# A helical minibinder on the bacterial sigma-D factor

The starting design was a 94-residue minibinder that laid two helices against a largely helical face of the bacterial RNA polymerase sigma-D factor. All structures were modeled, so every effect on binding is a prediction rather than a measurement.

Target: MLTKRQLAECWQAYKTHRDEASQEALVKAYLPLVKRTVARIKPMLPPSVEEDDLISYGLIGLLEAMDRFDQHRGVPFEAFAVQRIRGAILDGLRSMGWLPRSAYHRAKQLQDTIESLEQRLGHAPSEQELAQELCLSDDEYAHFVVESAPVTVLPLEEIMPLMERMDDGHFAEEQRRRELVEVLARAIERLPERERLVITLYFYEQLTLKEIAQILKLTEGRVCQLKAQALARLRVALKRAGW

Starting design: MSEEKRERAVRRARTLFKILVDIGVDKFEEAKKNGPDPEETREEALKEFKRRSPLFLDDAKDLAETNGLDVDELIKKVKELRDEEYAKFVAAIS

Backbone model:
């Protein structure tokens, strides 16, 4: 692992000369960031999605981030890069057929808006700043963010009630997090078909409740009920597995 | 201008293949420690490189199209880089 000084020297060399050696050194230094980003995403995807394929897409995003990063803006490179790494992984998931076009477009719109605001403001935008830029009310923004969280299959805000009953400190441990995700994946597979479809379409496919209702030929209210029922069943299943 | 963009694309591709090799070597060495048949472990590592390397060719193609570069010329060069790094990978896990 490079020291802070060594990393700064690599950055200066890369921005001045764009040489292969500094590029390779920076990519190697930030490979753990790519791996951590993939590790957050992969367990929520079908087993057929290869982790190393996601890493390969993330590396492309990292290189793009390195070329576009402006050290004088006051945003840490890691924060800037994570968004581009996630965007590149989104592109890969779409090209592999795992991500529906509507969810992809929403995620890209949000990501582009974050990047534009960071450049104008010189810092990470707040939710209020994002909502204003997107011309959305607070309620509309909340729905937009939930439905455009493209590689996060289950948002933590909807999982957190399930976790409160487990005295939850174990999300900080990578091994326990993977065990939780495996238990959750099995529990999802055992849901009644309509509940499983709603959960999968909402969290994995990133569809809006309206889009899900159209696909399943149900009302939005019924889809909301099925989602709530599915989450309740998942809570029971996690508790039985010792979560 | 065009030559500078081409050289940048070439450097990007070489870096991507080098990292792919590094990841492959690390995974091969870890798999070897855990006791599977060494020849089978080696063959699997080589298959994984071949399976993933086309992604970087697609990236190079997209860059060429976006930047107005000669797609066939760039892809030919990137394939040469892929083959060079593949040979290094083969040697590293022999």
């Amino acid at each position: 692992m490079l020291t802070k000084r060594q990393l700064a020297e690599c950055w200066q060399a890369y921005k001045t000369h764009r040489d292969e050696a500094s590029q390779e050194a920076l990519v190697k230094a930030y490979l753990p960031l790519v791996k951590r980003t993939v590790a957050r995403i992969k367990p929520m995807l079908p087993p057929s999605v290869e982790e190393d394929d996601l890493i390969s897409y993330g590396l492309i995003g990292l290189l793009e981030a390195m070329d576009r990063f402006d050290q004088h803006r006051g945003v840490p490179f890691e924060a800037f890069a994570v968004q581009r790494i996630r965007g590149a992984i989104l592109d890969g998931l779409r090209s592999m057929g795992w991500l529906p076009r509507s969810a992809y477009h929403r995620a890209k719109q949000l990501q582009d808006t974050i990047e534009s605001l960071e450049q104008r403001l010189g810092h990470a935008p707040s939710e209020q700043e994002l909502a204003q830029e997107l011309c959305l009310s607070d309620d509309e923004y909340a729905h937009f963010v939930v439905e455009s969280a493209p590689v996060t299959v289950l948002p933590l805000e909807e999982i957190m009630p399930l976790m409160e009953r487990m005295d939850d400190g174990h999300f900080a441990e990578e091994q326990r997090r993977r065990e939780l995700v495996e238990v959750l994946a099995r529990a999802i597979e055992r849901l009644p078909e309509r509940e499983r479809l709603v959960i999968t379409l909402y969290f994995y496919e990133q569809l809006t409740l309206k889009e899900i209702a159209q696909i399943l030929k149900l009302t939005e209210g019924r889809v909301c009920q099925l989602k709530a029922q599915a989450l309740a069943r998942l809570r029971v299943a996690l508790k039985r597995a010792g979560w | 201008m065009s030559e500078e963009k081409r050289e940048r694309a070439v450097r990007r591709a070489r870096t991507l293949f080098k990292i792919l090799v590094d990841i492959g070597v690390d995974k091969f060495e870890e798999a070897k420690k855990n006791g599977p048949d060494p020849e089978e472990t080696r063959e699997e590592a080589l298959k994984e490189f071949k399976r993933r390397s086309p992604l970087f060719l697609d990236d190079a193609k997209d860059l060429a199209e976006t930047n107005g570069l000669d797609v066939d010329e760039l892809i030919k060069k990137v394939k040469e880089l892929r083959d060079e790094e593949y040979a290094k990978f083969v040697a590293a896990i022999s």

On binder helix 1, Thr15, Leu16, Ile19 and Ile23 covered a nonpolar patch formed by target Val27, Leu31, Leu59, Ile60 and Leu63. Helix 2 placed Leu55 and Phe56 against target Ser56 and Ile60. Salt bridges lined the rim. Each mutation was made in the best design so far, called the parent, and compared with it.

## Along helix 1

Val21Arg left the predicted affinity essentially unchanged. Neither side chain made steady contact with the target from this helix 1 position, so the new charge had no evident partner. The parent was kept.

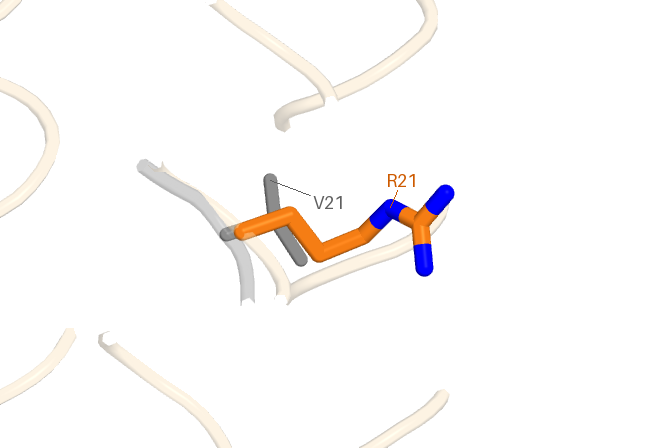
Val21Arg, with no target residue near enough to draw; in the close-ups, old side chains are gray, new ones orange and target residues blue. In every panel, a dashed line is a polar contact in that particular model; the discussion ignores those that don't recur across predictions.

Thr15His ranked far worse. The binder's threonine had hydrogen-bonded to target Gln23 and rested against Gln23 and Val27. With histidine, the complex could not be modeled reliably, perhaps because the ring was too bulky for the site.

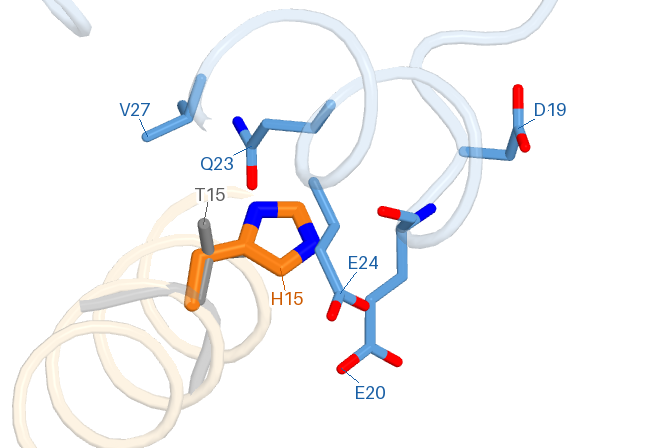
Thr15His, overlaid on the parent's pose, with target Gln23, Glu24 and Val27.

Thr15Ser sharply decreased the predicted affinity. It too gave no dependable binding arrangement. Serine keeps threonine's hydroxyl but lacks its methyl group, suggesting that a hydroxyl alone was not enough beside target Val27.

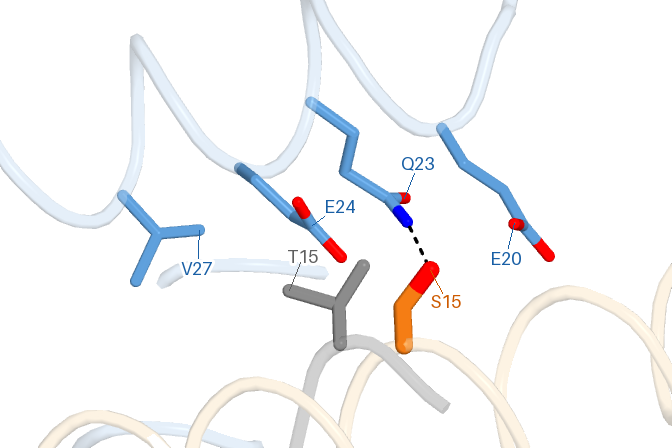
Thr15Ser near target Gln23, Glu24 and Val27.

## Around target Asp52 and Ile60

Phe56Leu was predicted to be harmful. From helix 2, the phenylalanine had lain against target Ser56 and Ile60, whereas leucine only grazed Ile60. The smaller side chain probably left this surface poorly covered.

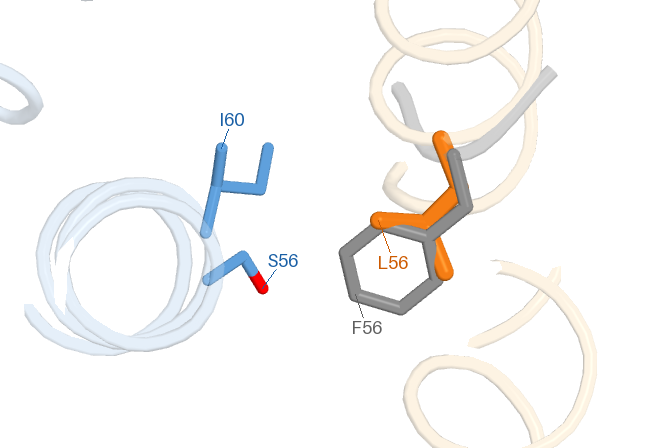
Phe56Leu beside target Ser56 and Ile60.

With Lys27Phe, the predicted affinity decreased. The helix 1 lysine had leaned on target Asp52 and formed a salt bridge with it. Phenylalanine, which cannot pair with a carboxylate in that way, found no lasting contact. Binder Thr15 newly touched target Glu24, apparently without compensating.

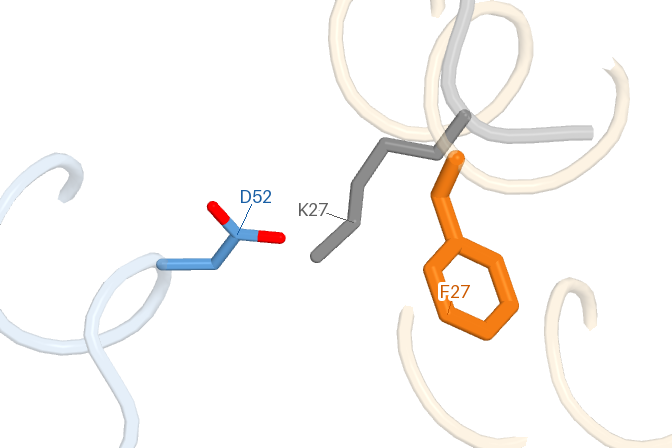
Lys27Phe beside target Asp52.

Asp59Ser ranked worse. The aspartate on helix 2 had touched target Ile60, and the serine design settled into no trustworthy pose, leaving the cause uncertain.

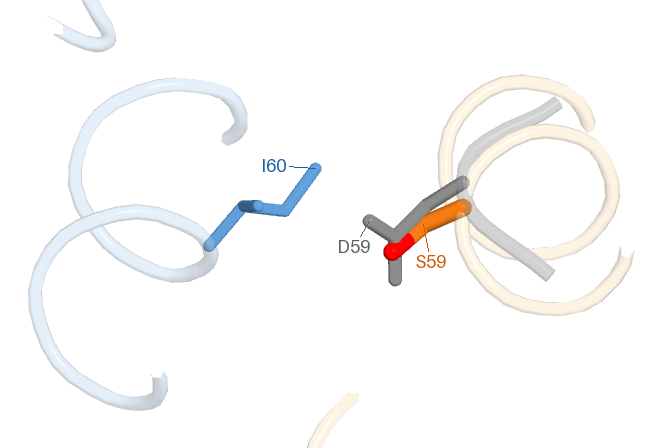
Asp59Ser near target Ile60.

Asp59Leu also lowered the predicted affinity. Leucine might seem a natural partner for target Ile60, yet the placement of the binder was again uncertain, and the contacts offered no explanation.

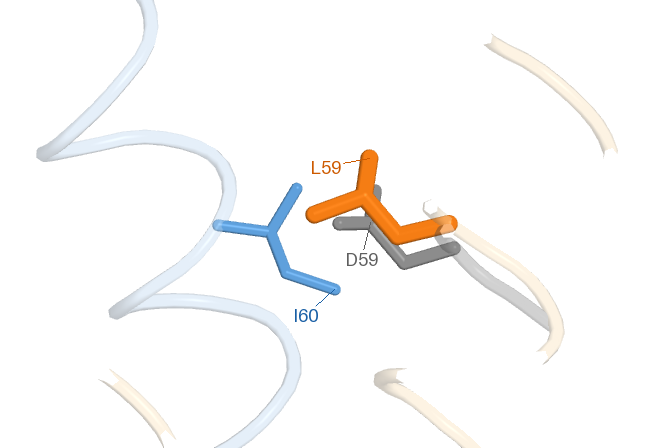
Asp59Leu near target Ile60.

Phe56Trp was predicted to be harmless. Tryptophan kept the contacts with target Ser56 and Ile60 and reached target Leu59. Meanwhile, binder Leu16 lost touch with target Leu59 and Ile60, and binder Arg11 met target Asp19. The larger ring seemed to redistribute the packing without improving it, and the starting design remained the parent.

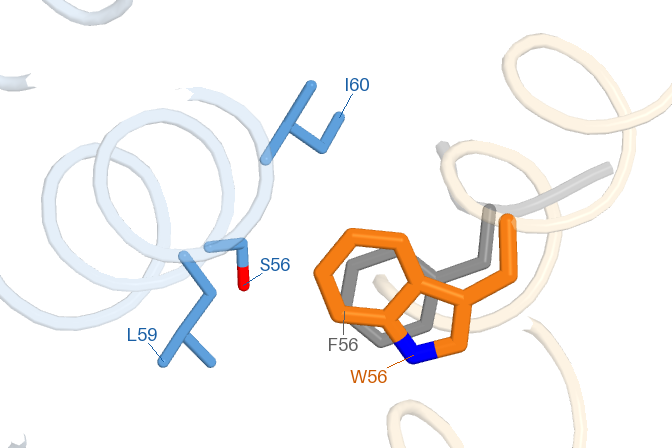
Phe56Trp with target Ser56, Leu59 and Ile60.

## Helix 2 against target Ser56 and Tyr57

Leu55Ile ranked better and became the parent. Leucine had contacted target Ser56, Tyr57 and Ile60; isoleucine kept Ser56 and Tyr57 but exchanged Ile60 for Asp53. Branching close to the backbone may have suited this surface better. The gain came even though binder Arg52 lost its salt bridge to target Asp52.

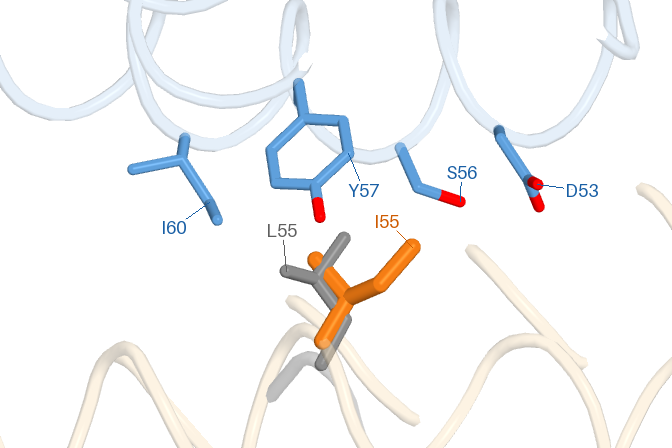
Leu55Ile with target Asp53, Ser56, Tyr57 and Ile60.

Ile55Met was predicted to be harmful. The flexible, unbranched methionine still reached target Asp53 and Tyr57 but let go of Ser56, and binder Arg51 no longer lay against target Glu50. Binder Arg52 regained its salt bridge and Arg11 met target Arg18, but these apparently did not replace isoleucine's fit.

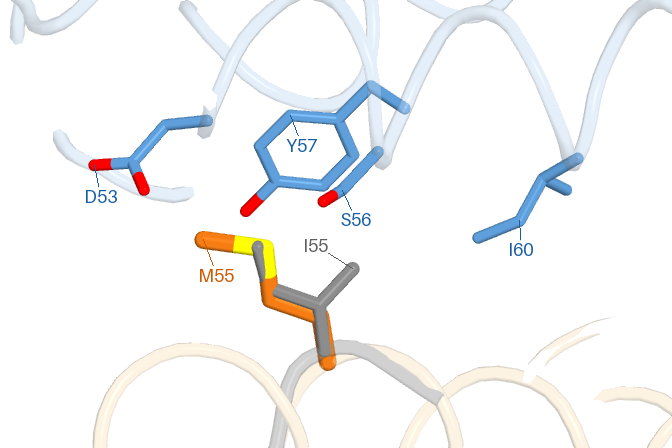
Ile55Met with target Asp53, Ser56 and Tyr57.

## The nonpolar patch and its charged rim

Leu16Phe ranked far worse. From helix 1, phenylalanine touched target Leu59, Ile60 and Leu63 just as leucine had, and the salt bridge from binder Arg52 returned. These contacts did not explain the drop, although a rigid, flat ring may have fitted poorly among the aliphatic side chains.

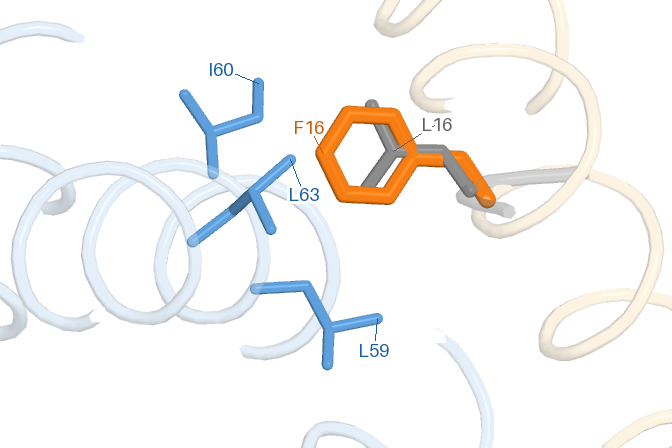
Leu16Phe against target Leu59, Ile60 and Leu63.

The predicted affinity decreased with Asp22Asn. The helix 1 aspartate had formed a salt bridge with target Lys28 while sitting near the like-charged Glu24. Neutral asparagine removed that repulsion but only brushed Lys28, so the attraction was probably worth more. Binder Arg52 again recovered its salt bridge without rescuing the design.

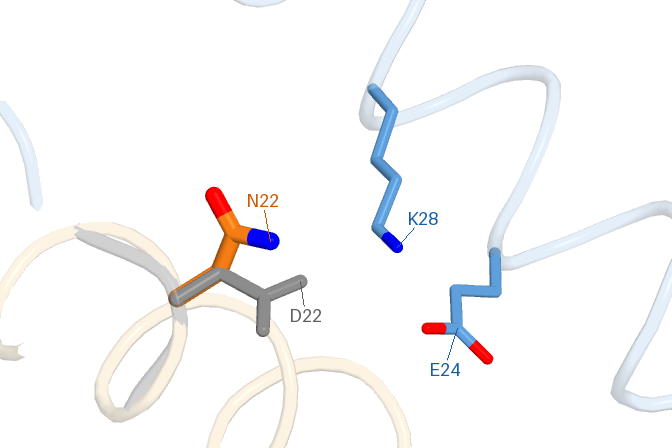
Asp22Asn near target Glu24 and Lys28.

Arg52Asn increased the predicted affinity and was carried forward alongside Leu55Ile. In the parent, this helix 2 arginine had rested on target Asp52 without forming a salt bridge. Asparagine kept that contact and added a hydrogen bond to target Asp53. A short, well-placed amide seemed to serve this acidic patch better than a long, mobile cation.

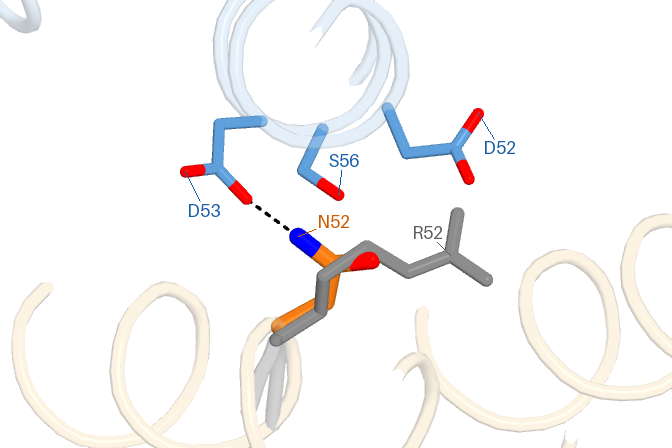
Arg52Asn with target Asp52, Asp53 and Ser56.

## The edge near target Glu64 and Asp67

Asp59Tyr ranked about level with the new parent and was not adopted. Aspartate now lay close to the like-charged target Glu64. Tyrosine hydrogen-bonded to that glutamate and kept the contact with target Ile60, while binder Arg12 gained a salt bridge to target Asp67. The contacts did not reveal why this brought no benefit, or why tyrosine was tolerated when serine and leucine had not been.

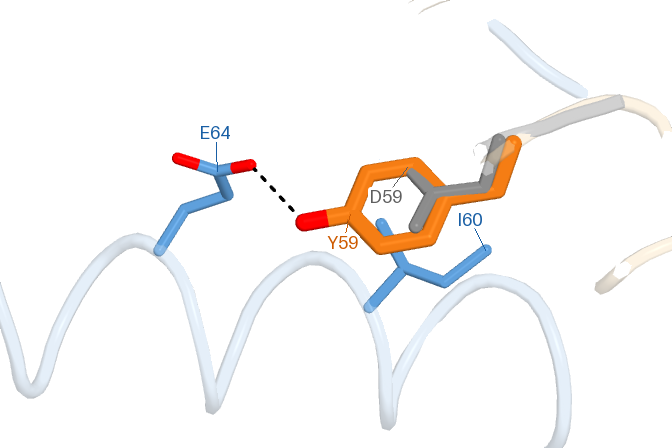
Asp59Tyr with target Ile60 and Glu64.

Arg8Tyr made little difference to the predicted affinity, and the parent stood. Early in helix 1, arginine had bridged to target Asp67 while lying near the positive target Arg18. Tyrosine instead leaned on Arg18 and hydrogen-bonded to Asp67. Elsewhere, binder Arg11 met target Asp19 and binder Leu16 slipped off target Ile60. Gains and losses appeared to cancel.

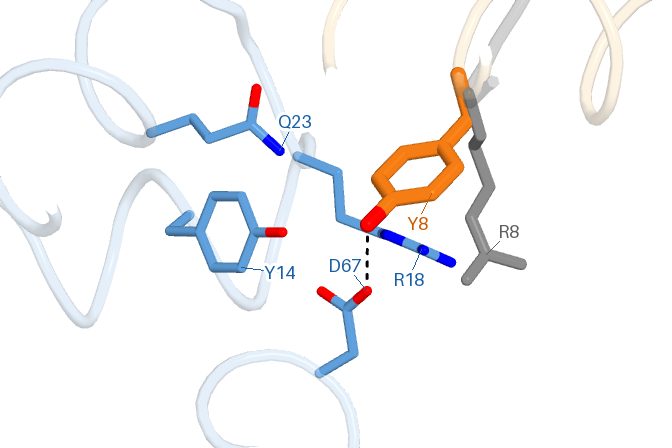
Arg8Tyr with target Tyr14, Arg18, Gln23 and Asp67.

## The center of the interface

Thr15Val was predicted to be harmless, though it did not displace the parent. Valine lost the hydrogen bond to target Gln23 but preserved the packing against Gln23, Glu24 and Val27. Valine and threonine are nearly the same shape. Together with the histidine and serine designs, this suggested that a small, beta-branched side chain mattered more than the hydroxyl.

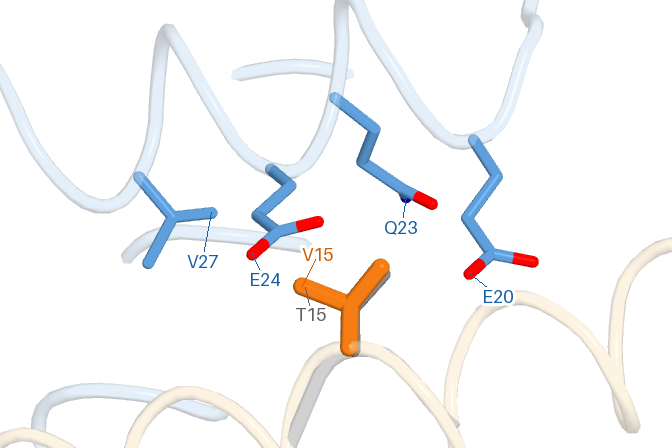
Thr15Val against target Gln23, Glu24 and Val27.

Ile55Arg ranked worse. Arginine retained the contacts with target Asp53, Ser56 and Tyr57, adding a salt bridge to Asp53 and a hydrogen bond to Tyr57. Binder Asn52, however, no longer rested on target Asp52. The new polar bonds may not have repaid the cost of confining a long, charged side chain.

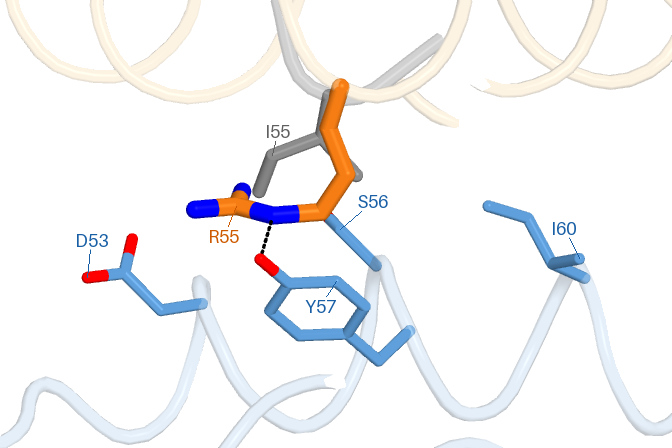
Ile55Arg with target Asp53, Ser56 and Tyr57.

Leu16His was predicted to be strongly harmful. Histidine still touched target Ile60 and Leu63 but lost Leu59, while binder Asn52 gained a hydrogen bond to the backbone of target Asp53. As with phenylalanine, a flat ring seemed a poor substitute for leucine, and histidine also brought polar atoms into a nonpolar site.

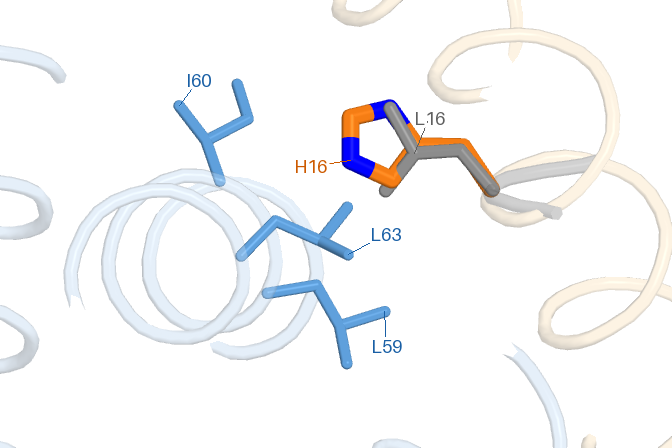
Leu16His with target Leu59, Ile60 and Leu63.

## What the target favors

The best design was Arg52Asn/Leu55Ile, which ranked far better than the start and had a confidently modeled interface.

Final design: MSEEKRERAVRRARTLFKILVDIGVDKFEEAKKNGPDPEETREEALKEFKRNSPIFLDDAKDLAETNGLDVDELIKKVKELRDEEYAKFVAAIS

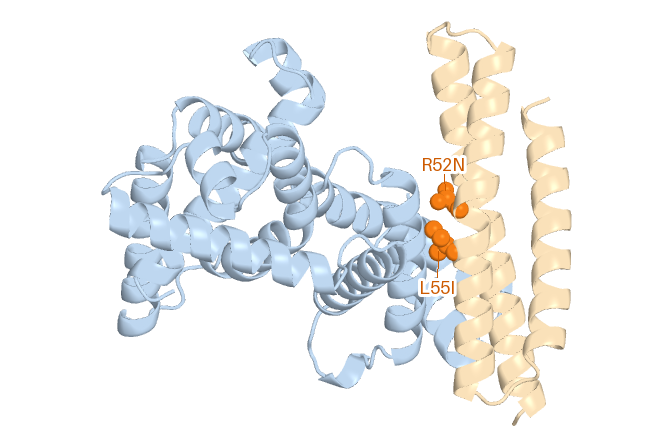
The final complex, with the target pale blue, the binder pale orange and the Arg52Asn/Leu55Ile side chains as orange spheres.

On binder helix 1, the predictions favored leucine at position 16 against target Leu59, Ile60 and Leu63, and threonine or valine at position 15 against target Gln23 and Val27. Binder Ile19 and Ile23 completed this patch but were not varied. On helix 2, the preferences were isoleucine at 55, a large aromatic at 56, and asparagine at 52 to hydrogen-bond with target Asp53.

At the rim, the predictions favored keeping binder Asp22 opposite target Lys28 and binder Lys27 opposite target Asp52. Binder position 8 tolerated tyrosine, 21 tolerated arginine, and 59 accepted aspartate or tyrosine.

The binder changes predicted to cost most were rings at position 16 and histidine or serine at 15. The predictions also argued against methionine or arginine at 55, leucine at 56, and serine or leucine at 59. In the center of this interface, side-chain shape appeared to be a better guide than added polar bonds.